The starting design was a nanobody set against a nonstructural protein from an unclassified Microviridae virus.

Target: MILSVYSIRDCKSGFLRPSVDINDLVAIRAFSHAVVNSPDVLSSYCKDFDLYQIATFDDETGEISPIFPPAHIISGPDAFRQLAGSGGDV

Starting nanobody: QVQLVESGGGLVQAGGSLRLSCAASGYTIDDLNVGWFRQAPGKEREGVAAMGKSNSPPLYADSVKGRFTISRDKGKNTVYLQMDSLKPEDTATYYCAASRYYTSGNRWDHWGQGTQVTVSS

Folding the sequences together gives this model.
């Protein structure tokens, strides 16, 4: 199966440690949860962070194929609003 | 359906400038990732520049940083690539591309027909 490799981009420091998820919806849920609940700059400065897809990963062969330019998925502010705006207390 | 039409290519001397335009129809570019790619004869197509819909800074290939600028005009539903300090190695067919959110696999799934840029020495 072809999986997606995601990274949070900090506009001040660059791309952070990547993760692998099956699709954008899973990655957005994880990112939105982190943005809302982080005790650190990811939450308090969420405008500095964006979620990108940076590669694909083939779980049958182990091949990582980079995507350039990385695909922008969602901004920190939009991820915050998506979770908070859909009912607030998810 | 998303349709992308590039324009603004041509012949220019090294050190010159061009501005490429990509008119989009059938979809609002505000809701798309947009990017520029190029392909020289005998080479693989390569990404040049991209931007998302957020305030996040654009991304550029190292070979064009400081010389090329991607932008979009929401009112005109158009994406631009300003190319300054052009070099002969920038000679290629330039493609506008778009990516919808919430997709998997091949991200860049909407393409224009391309516009030729030729930089003479």
């Amino acid at each position: 199966m072809i999986l997606s490799v995601y990274s949070i981009r900090d506009c001040k420091s660059g791309f952070l440690r990547p993760s692998v998820d099956i699709n954008d919806l899973v990655a957005i849920r994880a990112f939105s949860h982190a943005v809302v609940n982080s005790p650190d700059v990811l939450s308090s400065y969420c405008k500095d962070f964006d979620l990108y897809q940076i590669a694909t990963f083939d779980d049958e062969t182990g091949e990582i194929s980079p995507i350039f330019p990385p695909a922008h998925i969602i901004s920190g502010p939009d991820a915050f609003r998506q979770l908070a705006g859909s009912g607030g207390d998810v | 359906q998303v349709q992308l039409v590039e324009s603004g290519g041509g012949l220019v001397q090294a050190g010159g400038s061009l501005r490429l335009s990509c008119a989009a129809s059938g979809y609002t570019i505000d809701d798309l990732n947009v990017g520029w790619f190029r392909q020289a004869p005998g080479k693989e197509r390569e990404g040049v520049a991209a931007m998302g819909k957020s305030n996040s800074p654009p991304l550029y290939a190292d070979s064009v940083k400081g010389r090329f600028t991607i932008s979009r005009d929401k009112g005109k539903n158009t994406v631009y690539l300003q190319m300054d300090s052009l070099k002969p190695e920038d000679t290629a067919t330039y493609y506008c591309a778009a990516s919808r959110y919430y997709t998997s696999g091949n991200r860049w799934d909407h393409w224009g027909q391309g516009t030729q840029v030729t930089v003479s020495s």

Every structure and binding outcome here was computed, not measured. Numbering runs sequentially along each chain, without an antibody scheme.

The nanobody's CDR2 lay against target R9, F15, D50 and Y52, while CDR3 reached D24 and A71 to I73. N33 in CDR1 met target H72, and framework residues covered target F68 and P69. The best design at each stage is called the incumbent.

## Variant 1: K53->R and S56->K

In CDR2, K53 grazed target H72 and D78, and S56 hydrogen-bonded to target D50. Predicted affinity improved over the start, making this the incumbent. R53 only brushed H72, but K56 formed a salt bridge with D50, bonded to the K47 backbone and lay against C11 and D48. That added reach may explain the gain, though neither swap was isolated.

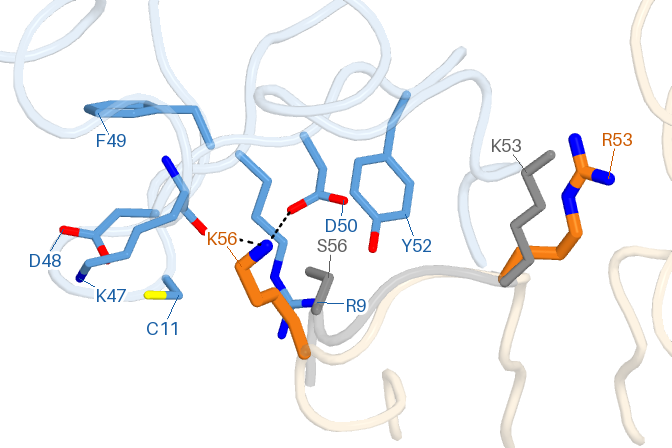
S56->K and K53->R with target C11, K47 and D50; old side chains are gray, new ones orange and target residues blue. The close-ups each come from a single predicted structure, whose polar contacts are dashed; some don't hold up in repeat predictions, and the text doesn't count them.

## Variant 2: K56->R and L59->F

K56 paired with target D50, while L59 in CDR2 rested on target R9, F15, Y52 and P70. Predicted binding trailed the incumbent's. R56 kept the salt bridge and F59 added target F68, but binder Y101 lost its hydrogen bond to H72. The larger side chains may have disturbed the fit.

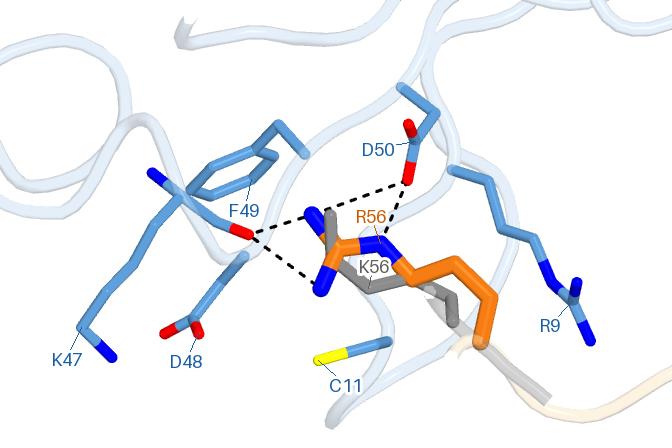
K56->R beside target C11, K47, D48 and D50.

## Variant 3: G52->R and Y101->R

G52 in CDR2 scarcely reached target H72; Y101 in CDR3 hydrogen-bonded to it and leaned on it and I73. The modelled complex was likely far looser than the incumbent's. No reliable pose emerged, though two added positive charges near H72 may have been hard to accommodate.

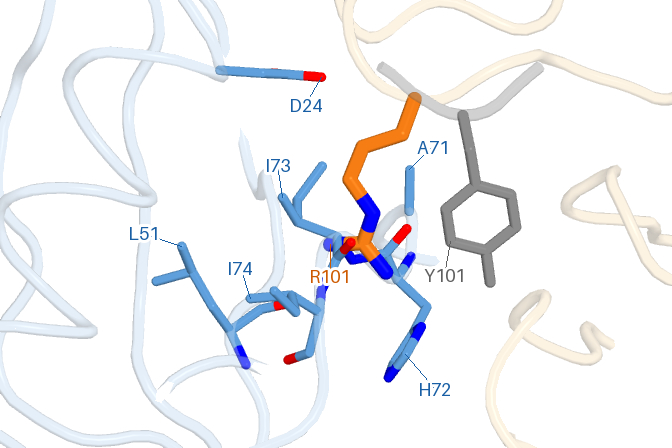
Y101->R laid onto the earlier pose, near target H72 and I73.

## Variant 4: N33->D and T103->S

N33 touched target A71 and H72 and bonded to the H72 backbone; T103 in CDR3 skimmed target D24. With these swaps, the modelled binder plausibly bound worse. D33 still bonded to H72, but S103 made no lasting contact and binder Y101 let go of H72, a possible cause.

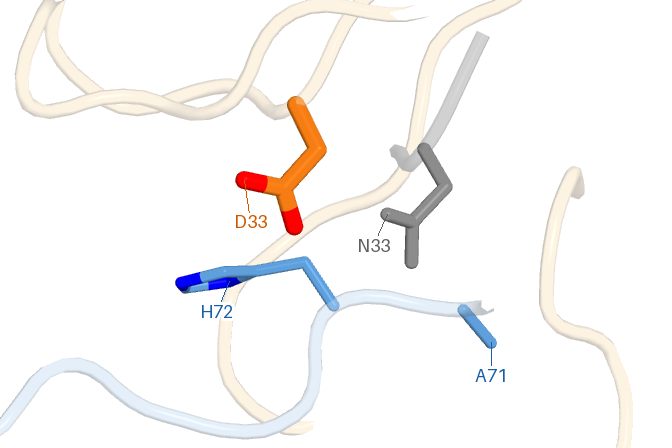
N33->D beside target A71 and H72.

## Variant 5: Y101->F and R107->Y

Y101 held target H72 and I73. R107, also in CDR3, formed a salt bridge with target D24, bonded to Q53 and touched I67 and A71. The variant was predicted to perform far worse than the incumbent. Its placement was uncertain, so the lost hydroxyl could not be weighed against the lost charge or new ring.

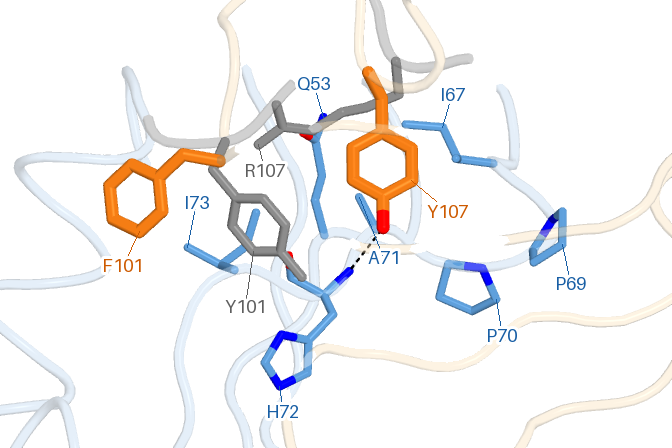
R107->Y and Y101->F with target Q53, A71, H72 and I73.

## Variant 6: G52->Y and K56->A

G52 offered almost nothing to target H72, while K56 engaged target C11, K47, D48 and D50. Predicted affinity improved greatly, and this became the incumbent. Binder Y52 settled against target Y52 and H72 and hydrogen-bonded to the P70 backbone. A56 gave up the salt bridge and nestled against R9 and C11. The tyrosine probably filled space that glycine had left empty, although the swaps came together.

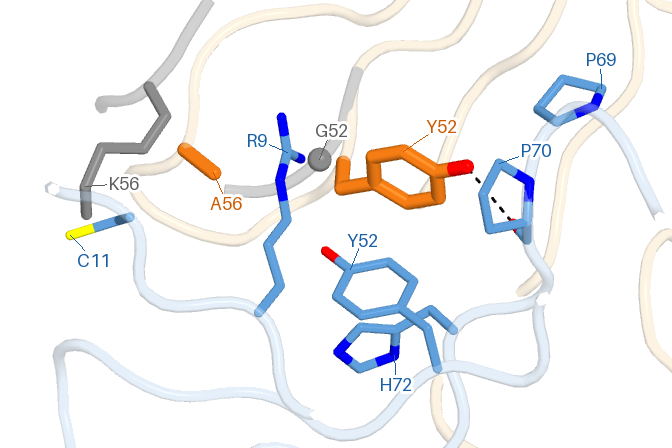
K56->A and G52->Y with target R9, C11, Y52, P70 and H72, the old binder laid onto the new pose.

## Variant 7: N33->W and A50->T

N33 rested on target H72, and A50 in CDR2 on target P69. Predicted binding fell far behind the incumbent's. No dependable pose was found; either larger side chain may have crowded the interface.

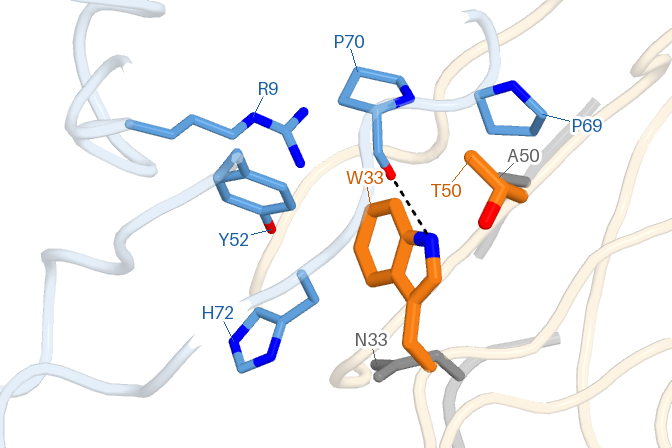
N33->W and A50->T near target P69, P70 and H72.

## Variant 8: Y52->W and R107->N

Binder Y52 contacted target Y52, H72 and the P70 backbone; R107 held target D24, Q53 and A71. The modelled complex was likely much looser. W52 kept ring contacts but lost the P70 hydrogen bond, and N107 touched only A71 and H72. Either loss of polar contacts could have contributed.

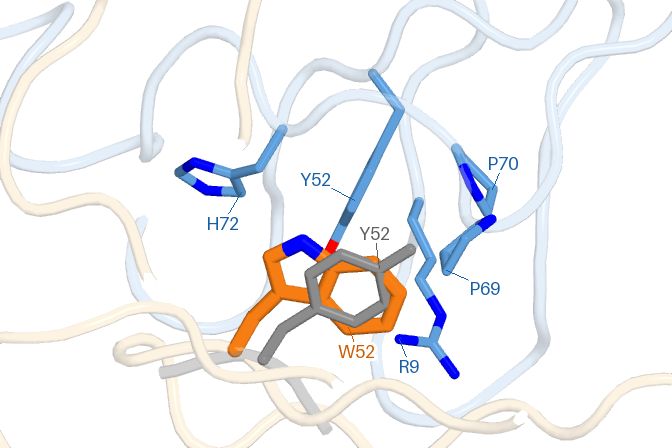
Y52->W among target Y52, P69, P70 and H72.

## Variant 9: A50->L and S54->G

A50 sat on target P69, and S54 in CDR2 lightly touched target D50 and Y52. So modified, the modelled binder plausibly bound much worse. G54 grazed C11 and L50 reached F68 as well as P69, but the pose shifted, separating binder N33 and Y52 from H72. Leucine may have wedged the surfaces apart.

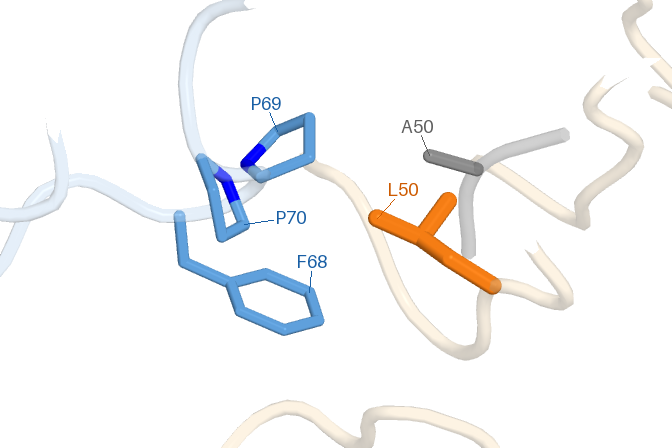
A50->L against target F68, P69 and P70.

## Variant 10: N33->L and A50->Q

N33 and A50 lay against target H72 and P69, respectively. The variant was expected to perform far worse than the incumbent. It had no trustworthy pose. Each enlargement of A50 had fared badly, suggesting little room there, though each had a companion swap.

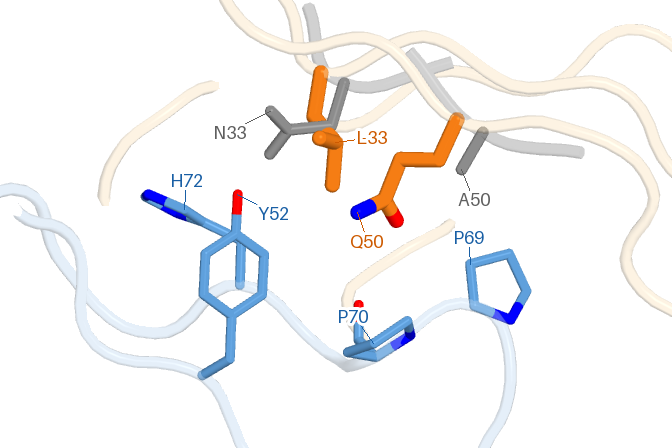
A50->Q and N33->L near target P69 and H72.

## Variant 11: P57->Y and L59->V

In CDR2, the P57 backbone bonded to target R9, and L59 covered target R9, F15, F68 and P70. Predicted affinity was about the same, and the incumbent stayed. Y57 preserved the bond, which needs no particular side chain. V59 touched only F68, but new contacts elsewhere, including binder S104 on target I74, may have compensated.

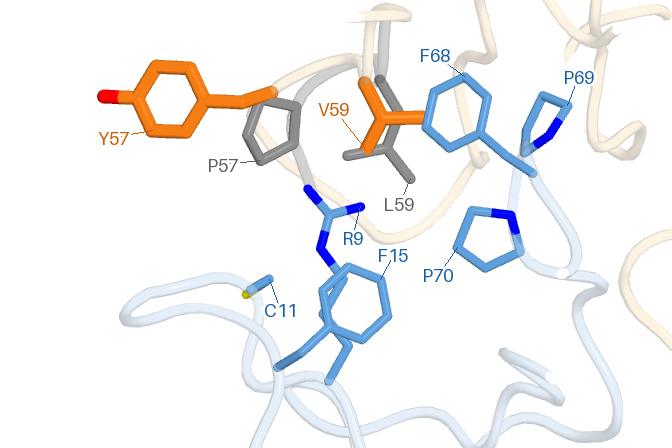
L59->V and P57->Y with target R9, F15, F68 and P70.

## Variant 12: R107->S

R107 linked to target D24 and Q53 and rested on A71. Predicted binding resembled the incumbent's, so the swap was not kept. S107 retained only the A71 contact. The salt bridge was apparently dispensable, which points toward W52 as the trouble in variant 8.

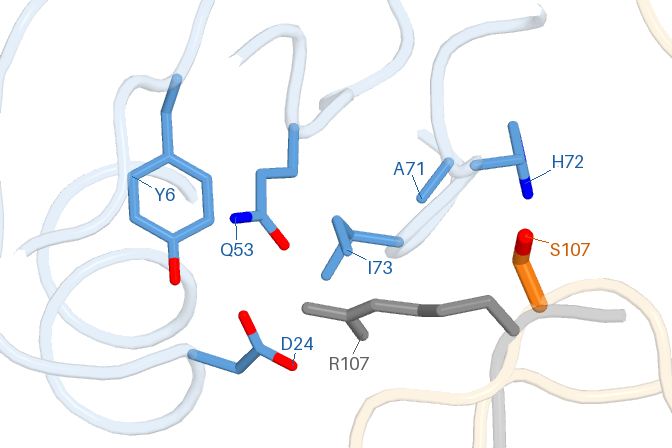
R107->S near target D24, Q53 and A71.

## Variant 13: L59->I

L59 lay on target R9, F15, F68 and P70. The modelled complex was likely looser than the incumbent's. I59 touched the same residues, so the contacts did not explain the drop.

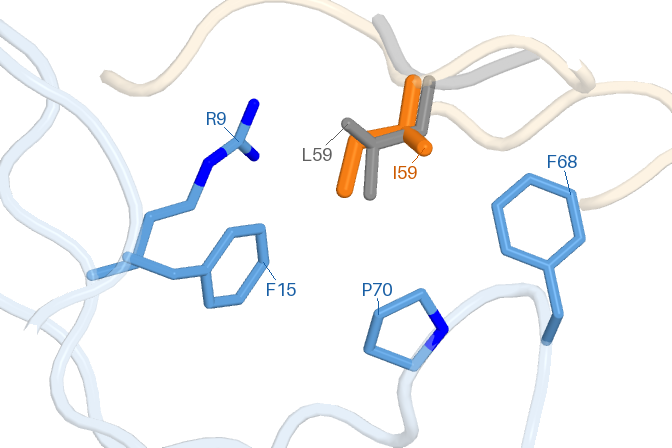
L59->I among target R9, F15, F68 and P70.

## Variant 14: Y52->R

Binder Y52 sat against target Y52 and H72 and bonded to the P70 backbone. With arginine there, the modelled binder plausibly bound far worse. R52 gained a salt bridge with D50 and a hydrogen bond to H72, but left target Y52 and P70. Charge pairing apparently could not replace the tyrosine's fit.

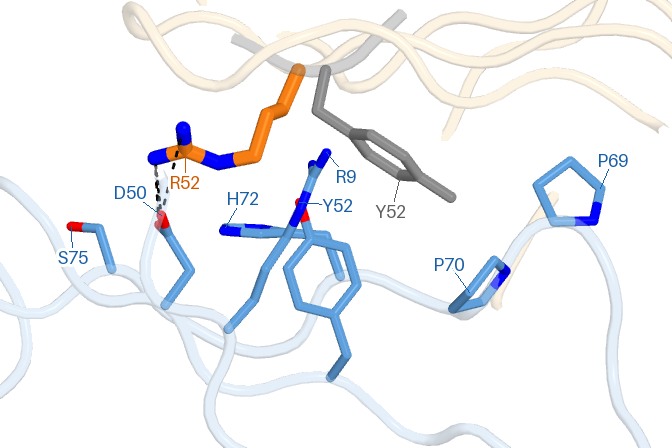
Y52->R with target D50, Y52, P70 and H72.

## Variant 15: N55->F and P57->K

N55 in CDR2 touched target C11, and the P57 backbone held target R9. The variant was predicted to perform worse than the incumbent. F55 reached R9, F15 and Y52 on the target, but K57 had no stable contact, binder A56 left R9 and C11, and binder Y52 left H72. The loop had probably rearranged at a net cost.

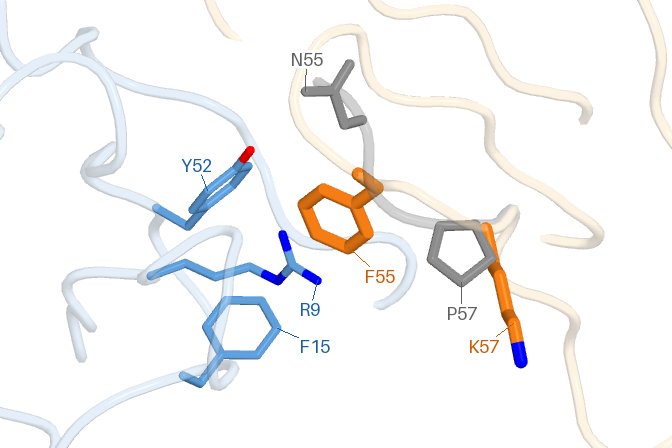
N55->F and P57->K with target R9, F15 and Y52, the old binder laid onto the new pose.

## Variant 16: S54->R

S54 only brushed target D50 and Y52. Predicted affinity improved, giving a new incumbent. R54 itself just grazed target K47, D50 and P77, yet CDR3 gained contacts: Y101 with D50, S104 with I74, and G105 with I73 through a backbone-to-backbone hydrogen bond. The benefit may have been indirect, or partly from attraction to the acidic D50.

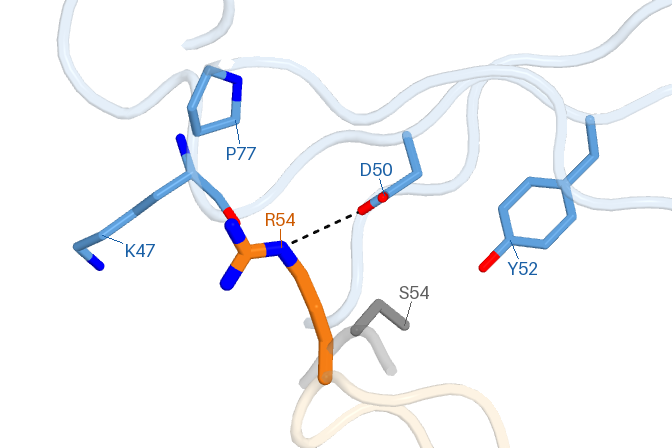
S54->R near target K47, D50, Y52 and P77.

## Variant 17: Y52->D

Binder Y52 still contacted target Y52, H72 and the P70 backbone. Predicted binding trailed the incumbent's by a wide margin. D52 bonded to target Y52 and touched H72, but sat close to the like-charged D50, and binder Y101 lost both D50 and H72. Repulsion probably compounded the loss of the ring.

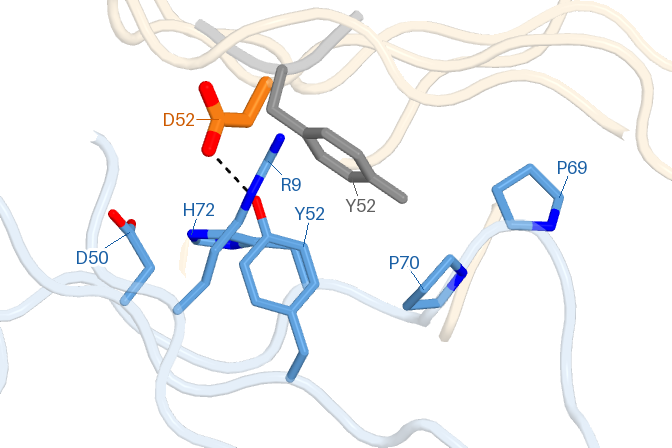
Y52->D with target D50, Y52 and H72.

## What the target wants

The best design was variant 16, carrying G52->Y, K53->R, S54->R and S56->A. Its interface was modelled with confidence, and it was predicted to bind far better than the start.

Final nanobody: QVQLVESGGGLVQAGGSLRLSCAASGYTIDDLNVGWFRQAPGKEREGVAAMYRRNAPPLYADSVKGRFTISRDKGKNTVYLQMDSLKPEDTATYYCAASRYYTSGNRWDHWGQGTQVTVSS

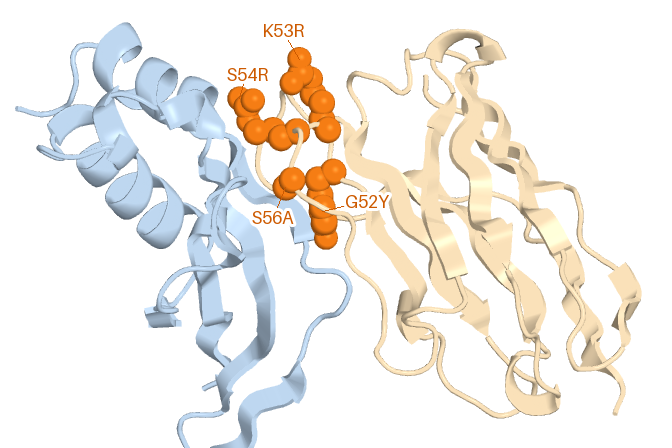
The final complex, with the target pale blue, the binder pale orange and side chains differing from the start as orange spheres.

Above all, the predictions favored tyrosine at binder position 52, with a ring against target Y52 and H72 and a hydrogen bond to the P70 backbone. They also favored leucine at 59, on target R9, F15, F68 and P70, and arginine at 54. Alanine sufficed at 56, beside a backbone bond from position 57 to target R9, while R53 was never tested alone.

On evidence from paired swaps only, the predictions favored keeping binder A50 small over target P69, and retaining N33 and Y101 around target H72. Binder F37, A61 and W108 completed the cover of target F68 and P69. Position 107 tolerated serine, so shape seemed to matter more than salt bridges. The changes to avoid were charge at 52, probably tryptophan there too, isoleucine at 59, and added bulk at 33 or 50.